Designing a nanobody against ribosomal protein bS16

The site on small ribosomal subunit protein bS16 posed a mixed chemical problem: flexible, well-hydrated arginines and lysines lay beside exposed aromatic rings and prolines, and a binder had to compensate for the water it displaced from them.

Target sequence: MVTIRLARHGAKKRPFYQVVVADSRNARNGRFIERVGFFNPIASEKEEGTRLDLDRIAHWVGQGATISDRVAALIKEVNKAA

Starting nanobody: QVQLVESGGGMVQPGGSLRLSCAASGFTLSDYDMSWVRRAPGKGPEWVSTIDSGGGSPYYADSVKGRFTISRDNAKNTLYLQMNSLKPEDTALYYCARINEDSDDPDDYDYWGQGTQVTVSS

This is the structural model for those sequences.
Amino acid sequence: MVTIRLARHGAKKRPFYQVVVADSRNARNGRFIERVGFFNPIASEKEEGTRLDLDRIAHWVGQGATISDRVAALIKEVNKAA
Amino acid sequence: QVQLVESGGGMVQPGGSLRLSCAASGFTLSDYDMSWVRRAPGKGPEWVSTIDSGGGSPYYADSVKGRFTISRDNAKNTLYLQMNSLKPEDTALYYCARINEDSDDPDDYDYWGQGTQVTVSS
């Protein structure tokens, strides 16, 4: 099963997330099909906190990928700002 | 040894408010990323909110944004969820969950409470 989810990157107490397309049969740590964005929960107001490649995300959803609730919230935020 | 105990649920009318509490024992709450997760009748788990140990802004599912506030009191080792403007679709069993620090998946939880029921009905 292919899913679009957050993958924790960065250090303890300094969270940073990649948005990845992953096969649930693969090891989650370090193994994914494609990186399609990022989410930085500690970004300042001057920094870009979220970036999503919406075209690539739509492609994978069209191929049957599921989207985690966390990524769905980010997609909504990005679409609202657009 | 690690234990999470939720409380504060109940029945409220639409538009009402509740504050949920999650008492943590066996670990220091402020050292971990913590989530509230809910399960509505006949549905799978739905992520609600996360507060990271690193002091970033808490973040929320779109369906609760602007209405719910996650917080913690480190002196009491307790996590909170303030729920305002409650809707019937918020009816669920609410869990406090600790994110597994050994996983890259923030939806991989290593400890859960037994949940506290929230029912929003007129």
């Amino acid at each position: 099963m292919v899913t679009i989810r957050l993958a924790r990157h960065g250090a303890k107490k300094r969270p940073f997330y990649q948005v990845v397309v992953a096969d649930s049969r693969n090891a989650r740590n370090g193994r994914f099909i494609e990186r399609v964005g990022f989410f930085n929960p500690i970004a300042s107001e001057k920094e870009e906190g979220t970036r999503l490649d919406l075209d690539r995300i739509a492609h994978w959803v069209g191929q049957g990928a599921t989207i985690s609730d966390r990524v769905a919230a980010l997609i909504k935020e990005v679409n609202k700002a657009a | 040894q690690v234990q999470l105990v939720e409380s504060g649920g109940g029945m409220v009318q639409p538009g009402g408010s509740l504050r949920l509490s999650c008492a943590a024992s066996g670990f220091t709450l402020s050292d971990y990323d913590m989530s509230w997760v809910r399960r509505a009748p006949g549905k799978g788990p739905e992520w609600v909110s996360t507060i990271d140990s690193g002091g970033g802004s808490p973040y929320y599912a779109d369906s609760v944004k602007g209405r719910f506030t996650i917080s913690r009191d480190n002196a009491k080792n307790t996590l909170y969820l303030q729920m305002n403007s409650l809707k019937p679709e918020d009816t669920a069993l609410y869990y406090c969950a600790r994110i597994n620090e050994d996983s890259d998946d923030p939806d991989d939880y290593d400890y859960w409470g037994q949940g506290t029921q929230v029912t929003v009905s007129s």

All structures and outcomes here were predicted by a model, and none was measured. Residues are numbered sequentially along each chain, without an antibody numbering scheme. Each mutant was made from the running best, initially the starting nanobody.

1. Given N100W and D105Q, predicted binding dropped sharply. In CDR3, Asn100 had made no lasting contact, whereas Asp105 had rested against target Arg5 and formed a salt bridge with target Arg28. The mutant could not be placed reliably, and either the lost charge or the added bulk could have been responsible.

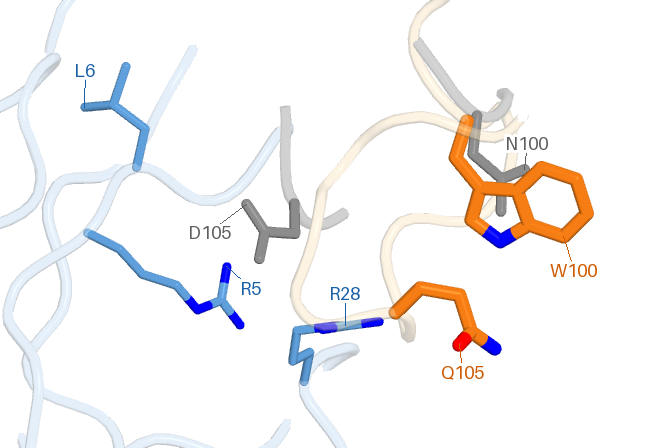
D105Q and N100W are overlaid on the earlier pose near target Arg5, Leu6 and Arg28, with old side chains gray, new ones orange and target residues blue. Throughout, dashed lines are the polar contacts of just the one model drawn; the description keeps to bonds found in a majority of the models.

2. The set T50E, D105Q, P106D and D107H amounted to a large downgrade in modelled binding. Binder Thr50, Pro106 and Asp107 had all engaged target Arg70, through a hydrogen bond, a backbone hydrogen bond and a salt bridge respectively. No dependable pose emerged. The new acids did not compensate for the changes, suggesting that placement mattered more than net charge.

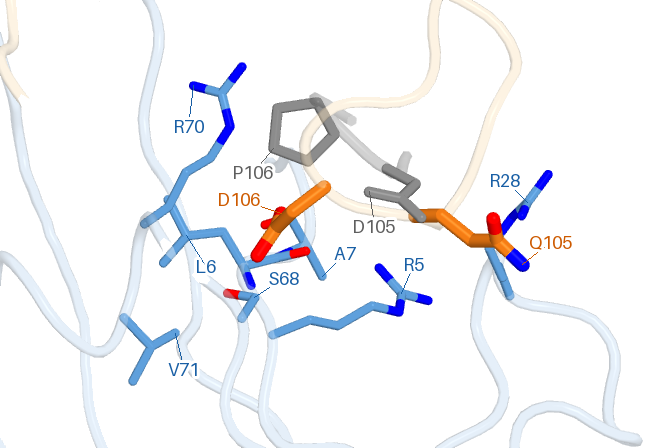
P106D and D105Q are overlaid on the earlier pose near target Arg5, Leu6, Arg28 and Arg70.

3. Our calculations indicated that S53R, G54R, N100G and D105N strongly disfavored complex formation. Binder Ser53 and Gly54 had grazed target Lys13, so arginines there may have been repelled, and Asn105 lacked the charge to pair with target Arg28. The pose was too uncertain to confirm either idea.

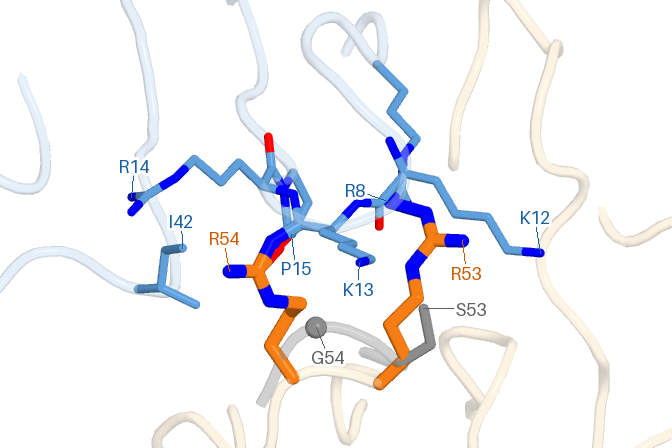
G54R and S53R are shown near target Lys12, Lys13, Arg14 and Pro15.

4. Once D52Y and G55R were made, predicted recognition of the target improved. In CDR2, Asp52 had touched target Pro15 and hydrogen-bonded to target Tyr17; the tyrosine spread across target Pro15, Tyr17, Phe39 and Pro41. Position 55 had no persistent partner before or after. Burial of the ring plausibly outweighed losses such as the salt bridge from binder Asp33 to target Arg8, although the replacements were not separated. Both were carried forward.

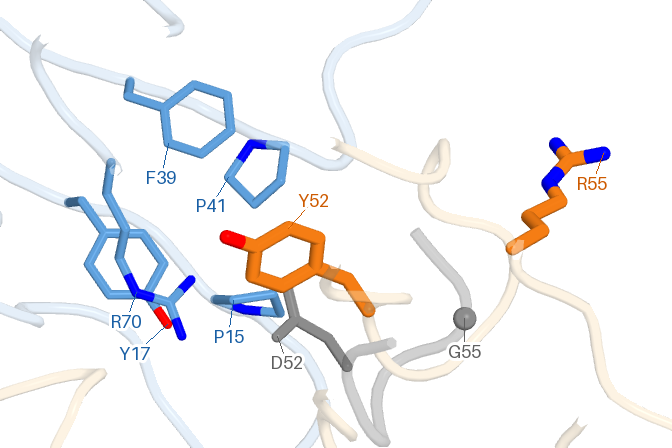
D52Y and G55R are shown with target Pro15, Tyr17, Phe39 and Pro41.

5. When the binder took on D33V, R55F, S57L and P58T, the result was an improvement in computed binding. Phe55 now reached target Ile42, and Leu57 covered target Phe39 and Pro41, where serine had only brushed the proline. Binder Val33 still met target Pro15, and position 58 stayed out of contact. A broader nonpolar patch was the likely benefit, and all four replacements entered the running best.

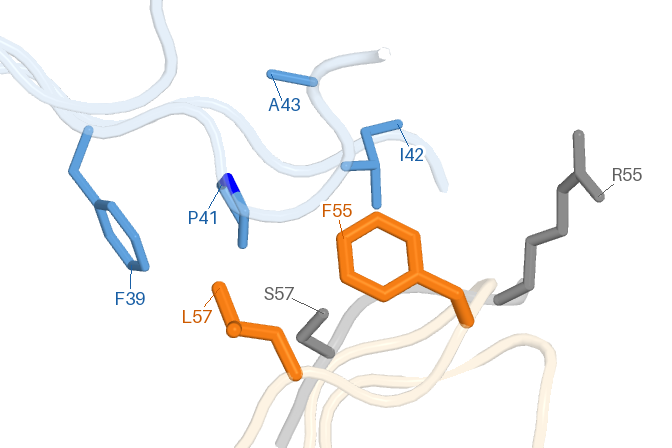
R55F and S57L are shown with target Phe39, Pro41 and Ile42.

6. With V33D and T58K in place, the binder appeared in the model to roughly match the running best. Aspartate touched target Pro15 as valine had, Lys58 found no partner, and binder Ser35 and Pro106 regained contacts with target Arg70. Position 33 thus seemed to accept either compact side chain. Neither replacement was kept.

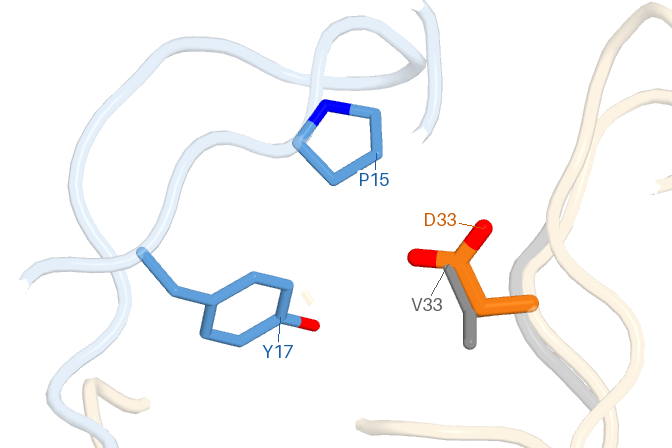
V33D is shown beside target Pro15 and Tyr17.

7. Predicted binding fell steeply given E101R and D104S. Binder Glu101 had formed a salt bridge with target Arg8 and leaned on target Lys12, while binder Asp104 had paired with target Arg5. No reliable complex was found, probably because both acids were gone and a positive charge now faced basic residues.

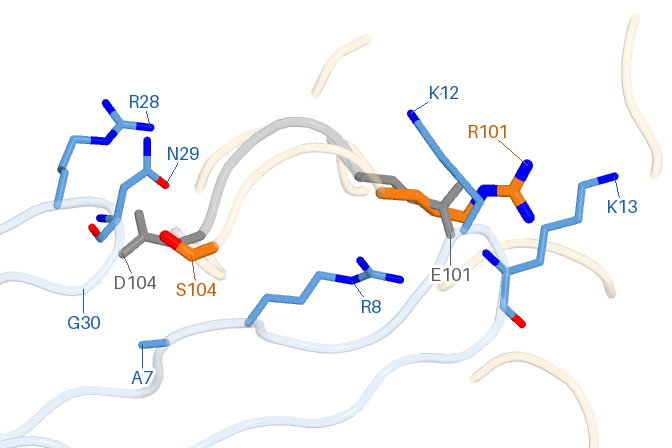
E101R and D104S are overlaid on the earlier pose near target Arg8, Lys12, Lys13 and Asn29.

8. F55G alone was a downgrade to expected binding. The binder's phenyl ring had lain against target Ile42, and glycine left nothing in its place. This single replacement showed that Phe55 contributed, presumably by shielding that hydrophobic side chain from water.

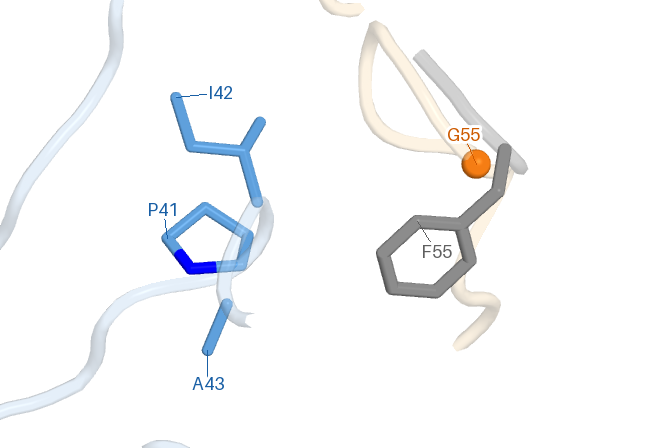
F55G is shown beside target Pro41, Ile42 and Ala43.

9. The calculations indicated that Y52I with F55G heavily disfavored the complex. The binder lost the ring covering target Tyr17, Phe39 and Pro41 along with the ring on target Ile42, and had no convincing pose. Since F55G alone had cost less, the branched isoleucine appeared to be a poor substitute for a flat tyrosine.

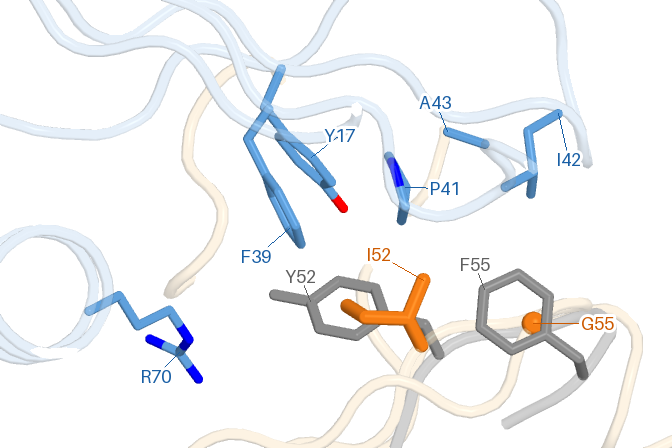
Y52I and F55G are shown with target Tyr17, Phe39, Pro41 and Ile42.

10. With I99E made, modelled recognition improved. In CDR3, Ile99 had only skimmed target Tyr17 and Arg70. The glutamate formed salt bridges with target Arg8 and Arg70, and both lay against and hydrogen-bonded to target Tyr17. These donors apparently suited a carboxylate well enough to repay its loss of water. Binder Asp105 also recovered its salt bridge to target Arg28, and this mutant became the running best.

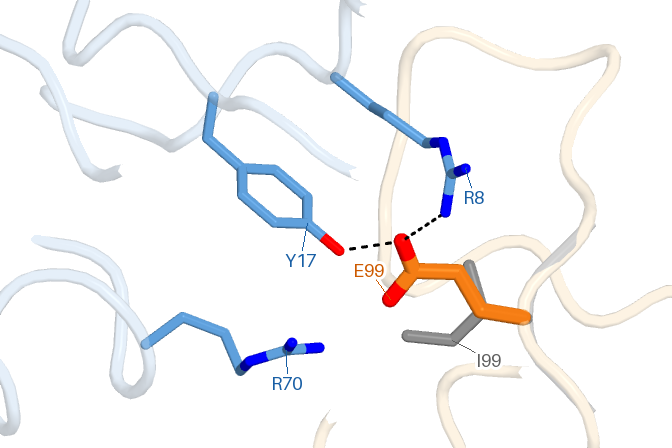
I99E is shown among target Arg8, Tyr17 and Arg70.

11. Taking on E99M, D104S, D105I and P106V brought a large loss of predicted binding. Binder Met99 still touched target Tyr17, Ser104 kept the backbone pairing with target Arg8, and Val106 fitted against target Leu6, Ala7, Tyr17 and Arg70. However, the salt bridges from all three replaced acids vanished, suggesting that nonpolar contact could not stand in for charge here.

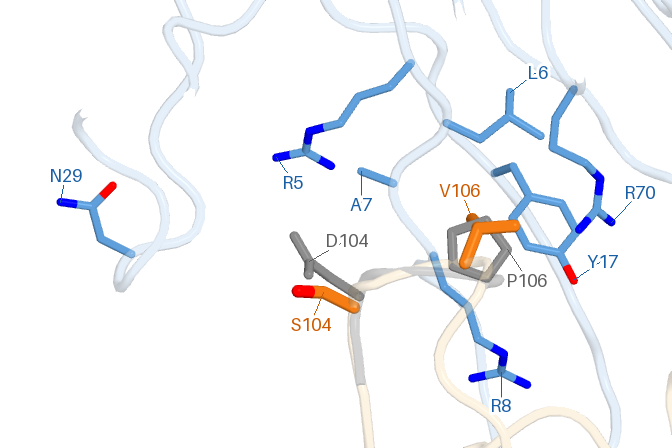
D104S and P106V are shown with target Arg5, Leu6, Arg8, Tyr17 and Arg70.

12. With L29I, V33T, F55R and L57P in place, the binder was predicted to underperform the running best. Arg55 gave up target Ile42, Pro57 kept target Pro41 but lost Phe39, and Thr33 only grazed target Pro15 and Tyr17. Binder position 29 made no contact either way. A thinner hydrophobic patch may explain the decline, together with a lost salt bridge from binder Asp102 to target Lys12.

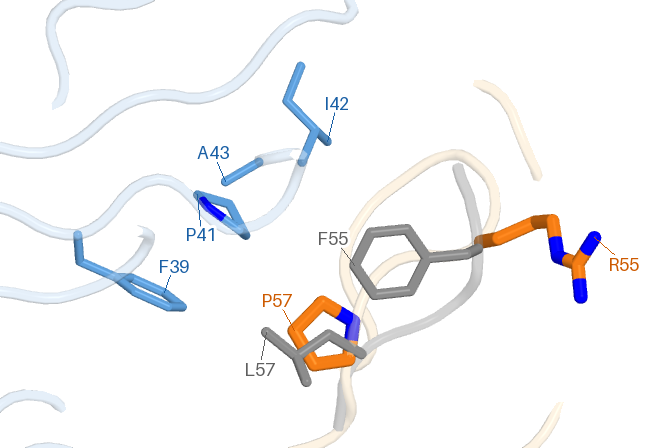
L57P and F55R are shown with target Phe39, Pro41 and Ile42.

13. Given L57P and D102Y, computed binding dropped far. Proline scarcely reached target Pro41, where leucine had covered it and Phe39, and Tyr102 abandoned the salt bridge to target Lys12. The pose shifted, drawing binder Phe55 off target Ile42 and binder Tyr59 off target Ala73 and Glu77. Either replacement could have started that movement.

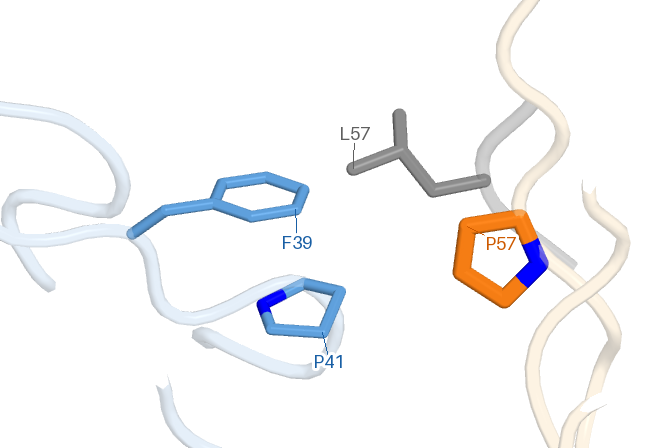
L57P is shown beside target Phe39 and Pro41.

14. Together, S53F, D102W, D104H and Y109Q were a severe downgrade to predicted binding. Binder Phe53 made fuller contact than serine with target Lys13, Pro15 and Ile42, while Gln109 lost a faint touch on target Arg70. Binder Trp102 lay against target Lys12 without pairing its charge, and His104 kept the backbone pairing with target Arg8 but lost target Arg5. Salt bridges from binder Glu101 and Asp105 also disappeared, so lost charge pairing probably outweighed the added packing.

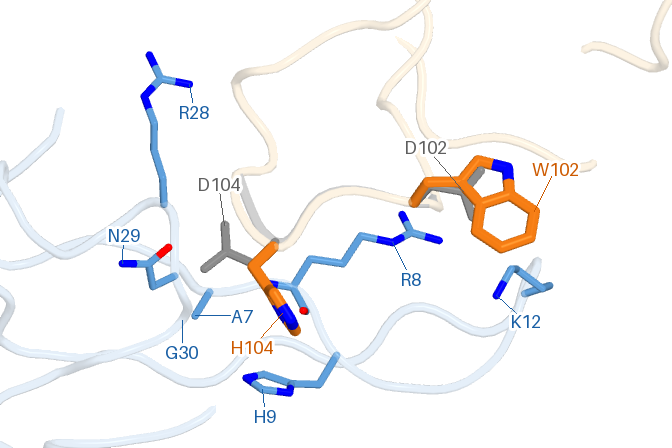
D104H and D102W are shown with target Arg8, Lys12, Asn29 and Gly30.

15. Our calculations indicated that V33F strongly disfavored complex formation. The ring still touched target Pro15, but its CDR1 neighbors Asp31 and Tyr32 lost their hold on target Lys13, including a salt bridge. New hydrogen bonds elsewhere to target Asp69 and Arg70 did not compensate. The larger side chain may have propped the loop away from the surface.

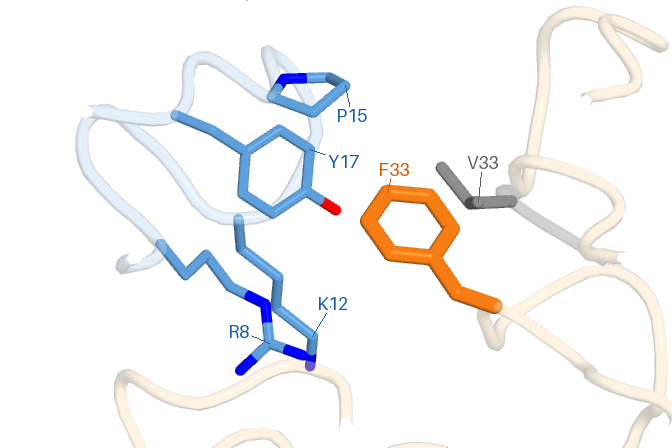
V33F is shown with target Arg8, Lys12, Pro15 and Tyr17.

16. Once V33G, S53D, F55I and D102Y were made, expected recognition deteriorated badly. Binder Gly33 lost target Pro15, Ile55 lost target Ile42, and Asp53 only brushed that isoleucine. Binder Tyr102 traded a salt bridge for a glancing contact with target Lys12. The binder's Tyr52 also slid from target Phe39 toward Pro15, but no single replacement could be blamed.

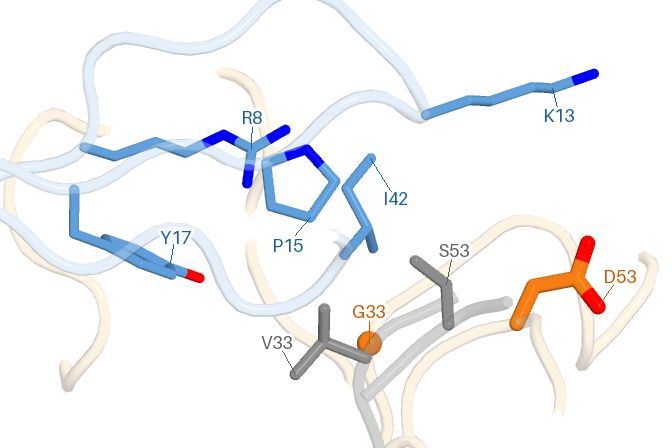
V33G and S53D are shown with target Lys13, Pro15, Tyr17 and Ile42.

17. When the binder took on Y52L, the result was a large loss of modelled binding. Tyr52 had covered target Tyr17, Phe39 and Pro41 and hydrogen-bonded to target Arg70; with leucine, no trustworthy pose remained. As with isoleucine, hydrophobicity alone seemed insufficient, though the roles of the ring and its hydroxyl were not separated.

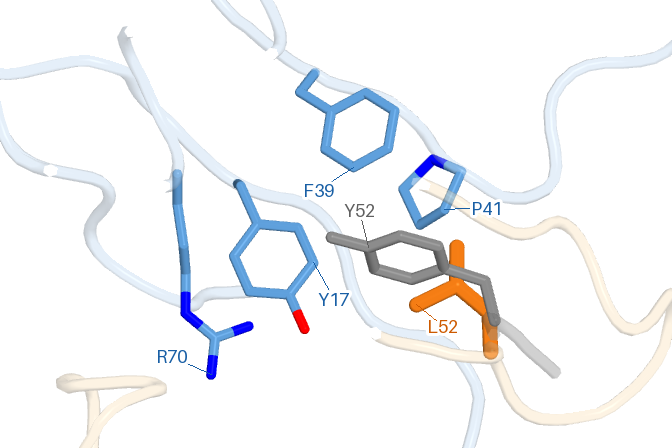
Y52L is shown with target Tyr17, Phe39, Pro41 and Arg70.

The best design overall was mutant 10, which carried D33V, D52Y, G55F, S57L, P58T and I99E. It had a confidently modelled interface and was predicted to bind far better than the starting nanobody.

Final sequence: QVQLVESGGGMVQPGGSLRLSCAASGFTLSDYVMSWVRRAPGKGPEWVSTIYSGFGLTYYADSVKGRFTISRDNAKNTLYLQMNSLKPEDTALYYCARENEDSDDPDDYDYWGQGTQVTVSS

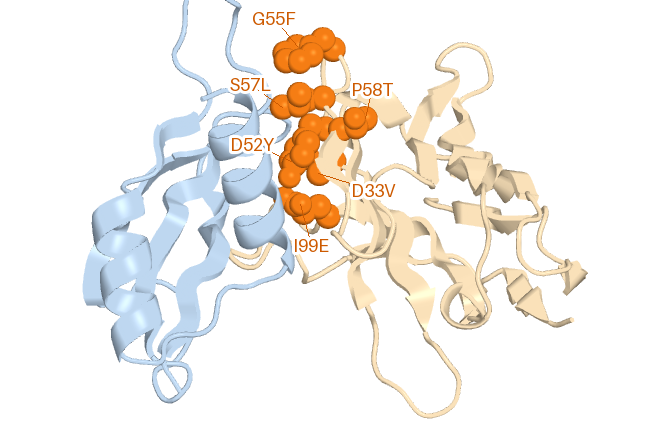
The whole final complex is shown with the target pale blue, the binder pale orange and side chains that differ from the start as orange spheres.

The predictions favored an acidic CDR3 facing the target's basic residues: binder Glu99 between target Arg8 and Arg70, with binder Glu101, Asp102, Asp104, Asp105 and Asp107 paired respectively with target Arg8, Lys12, Arg5, Arg28 and Arg70. Of these acids, only Glu99 was tested alone.

For the target's nonpolar patch of Tyr17, Phe39, Pro41 and Ile42, they favored tyrosine at binder position 52, phenylalanine at 55 and, less certainly, leucine at 57. Binder position 33 did best with a compact valine or aspartate against target Pro15. They disfavored an aliphatic residue at 52, glycine at 55, a bulky ring at 33, and every combination tried that removed a CDR3 acid, even where new packing formed.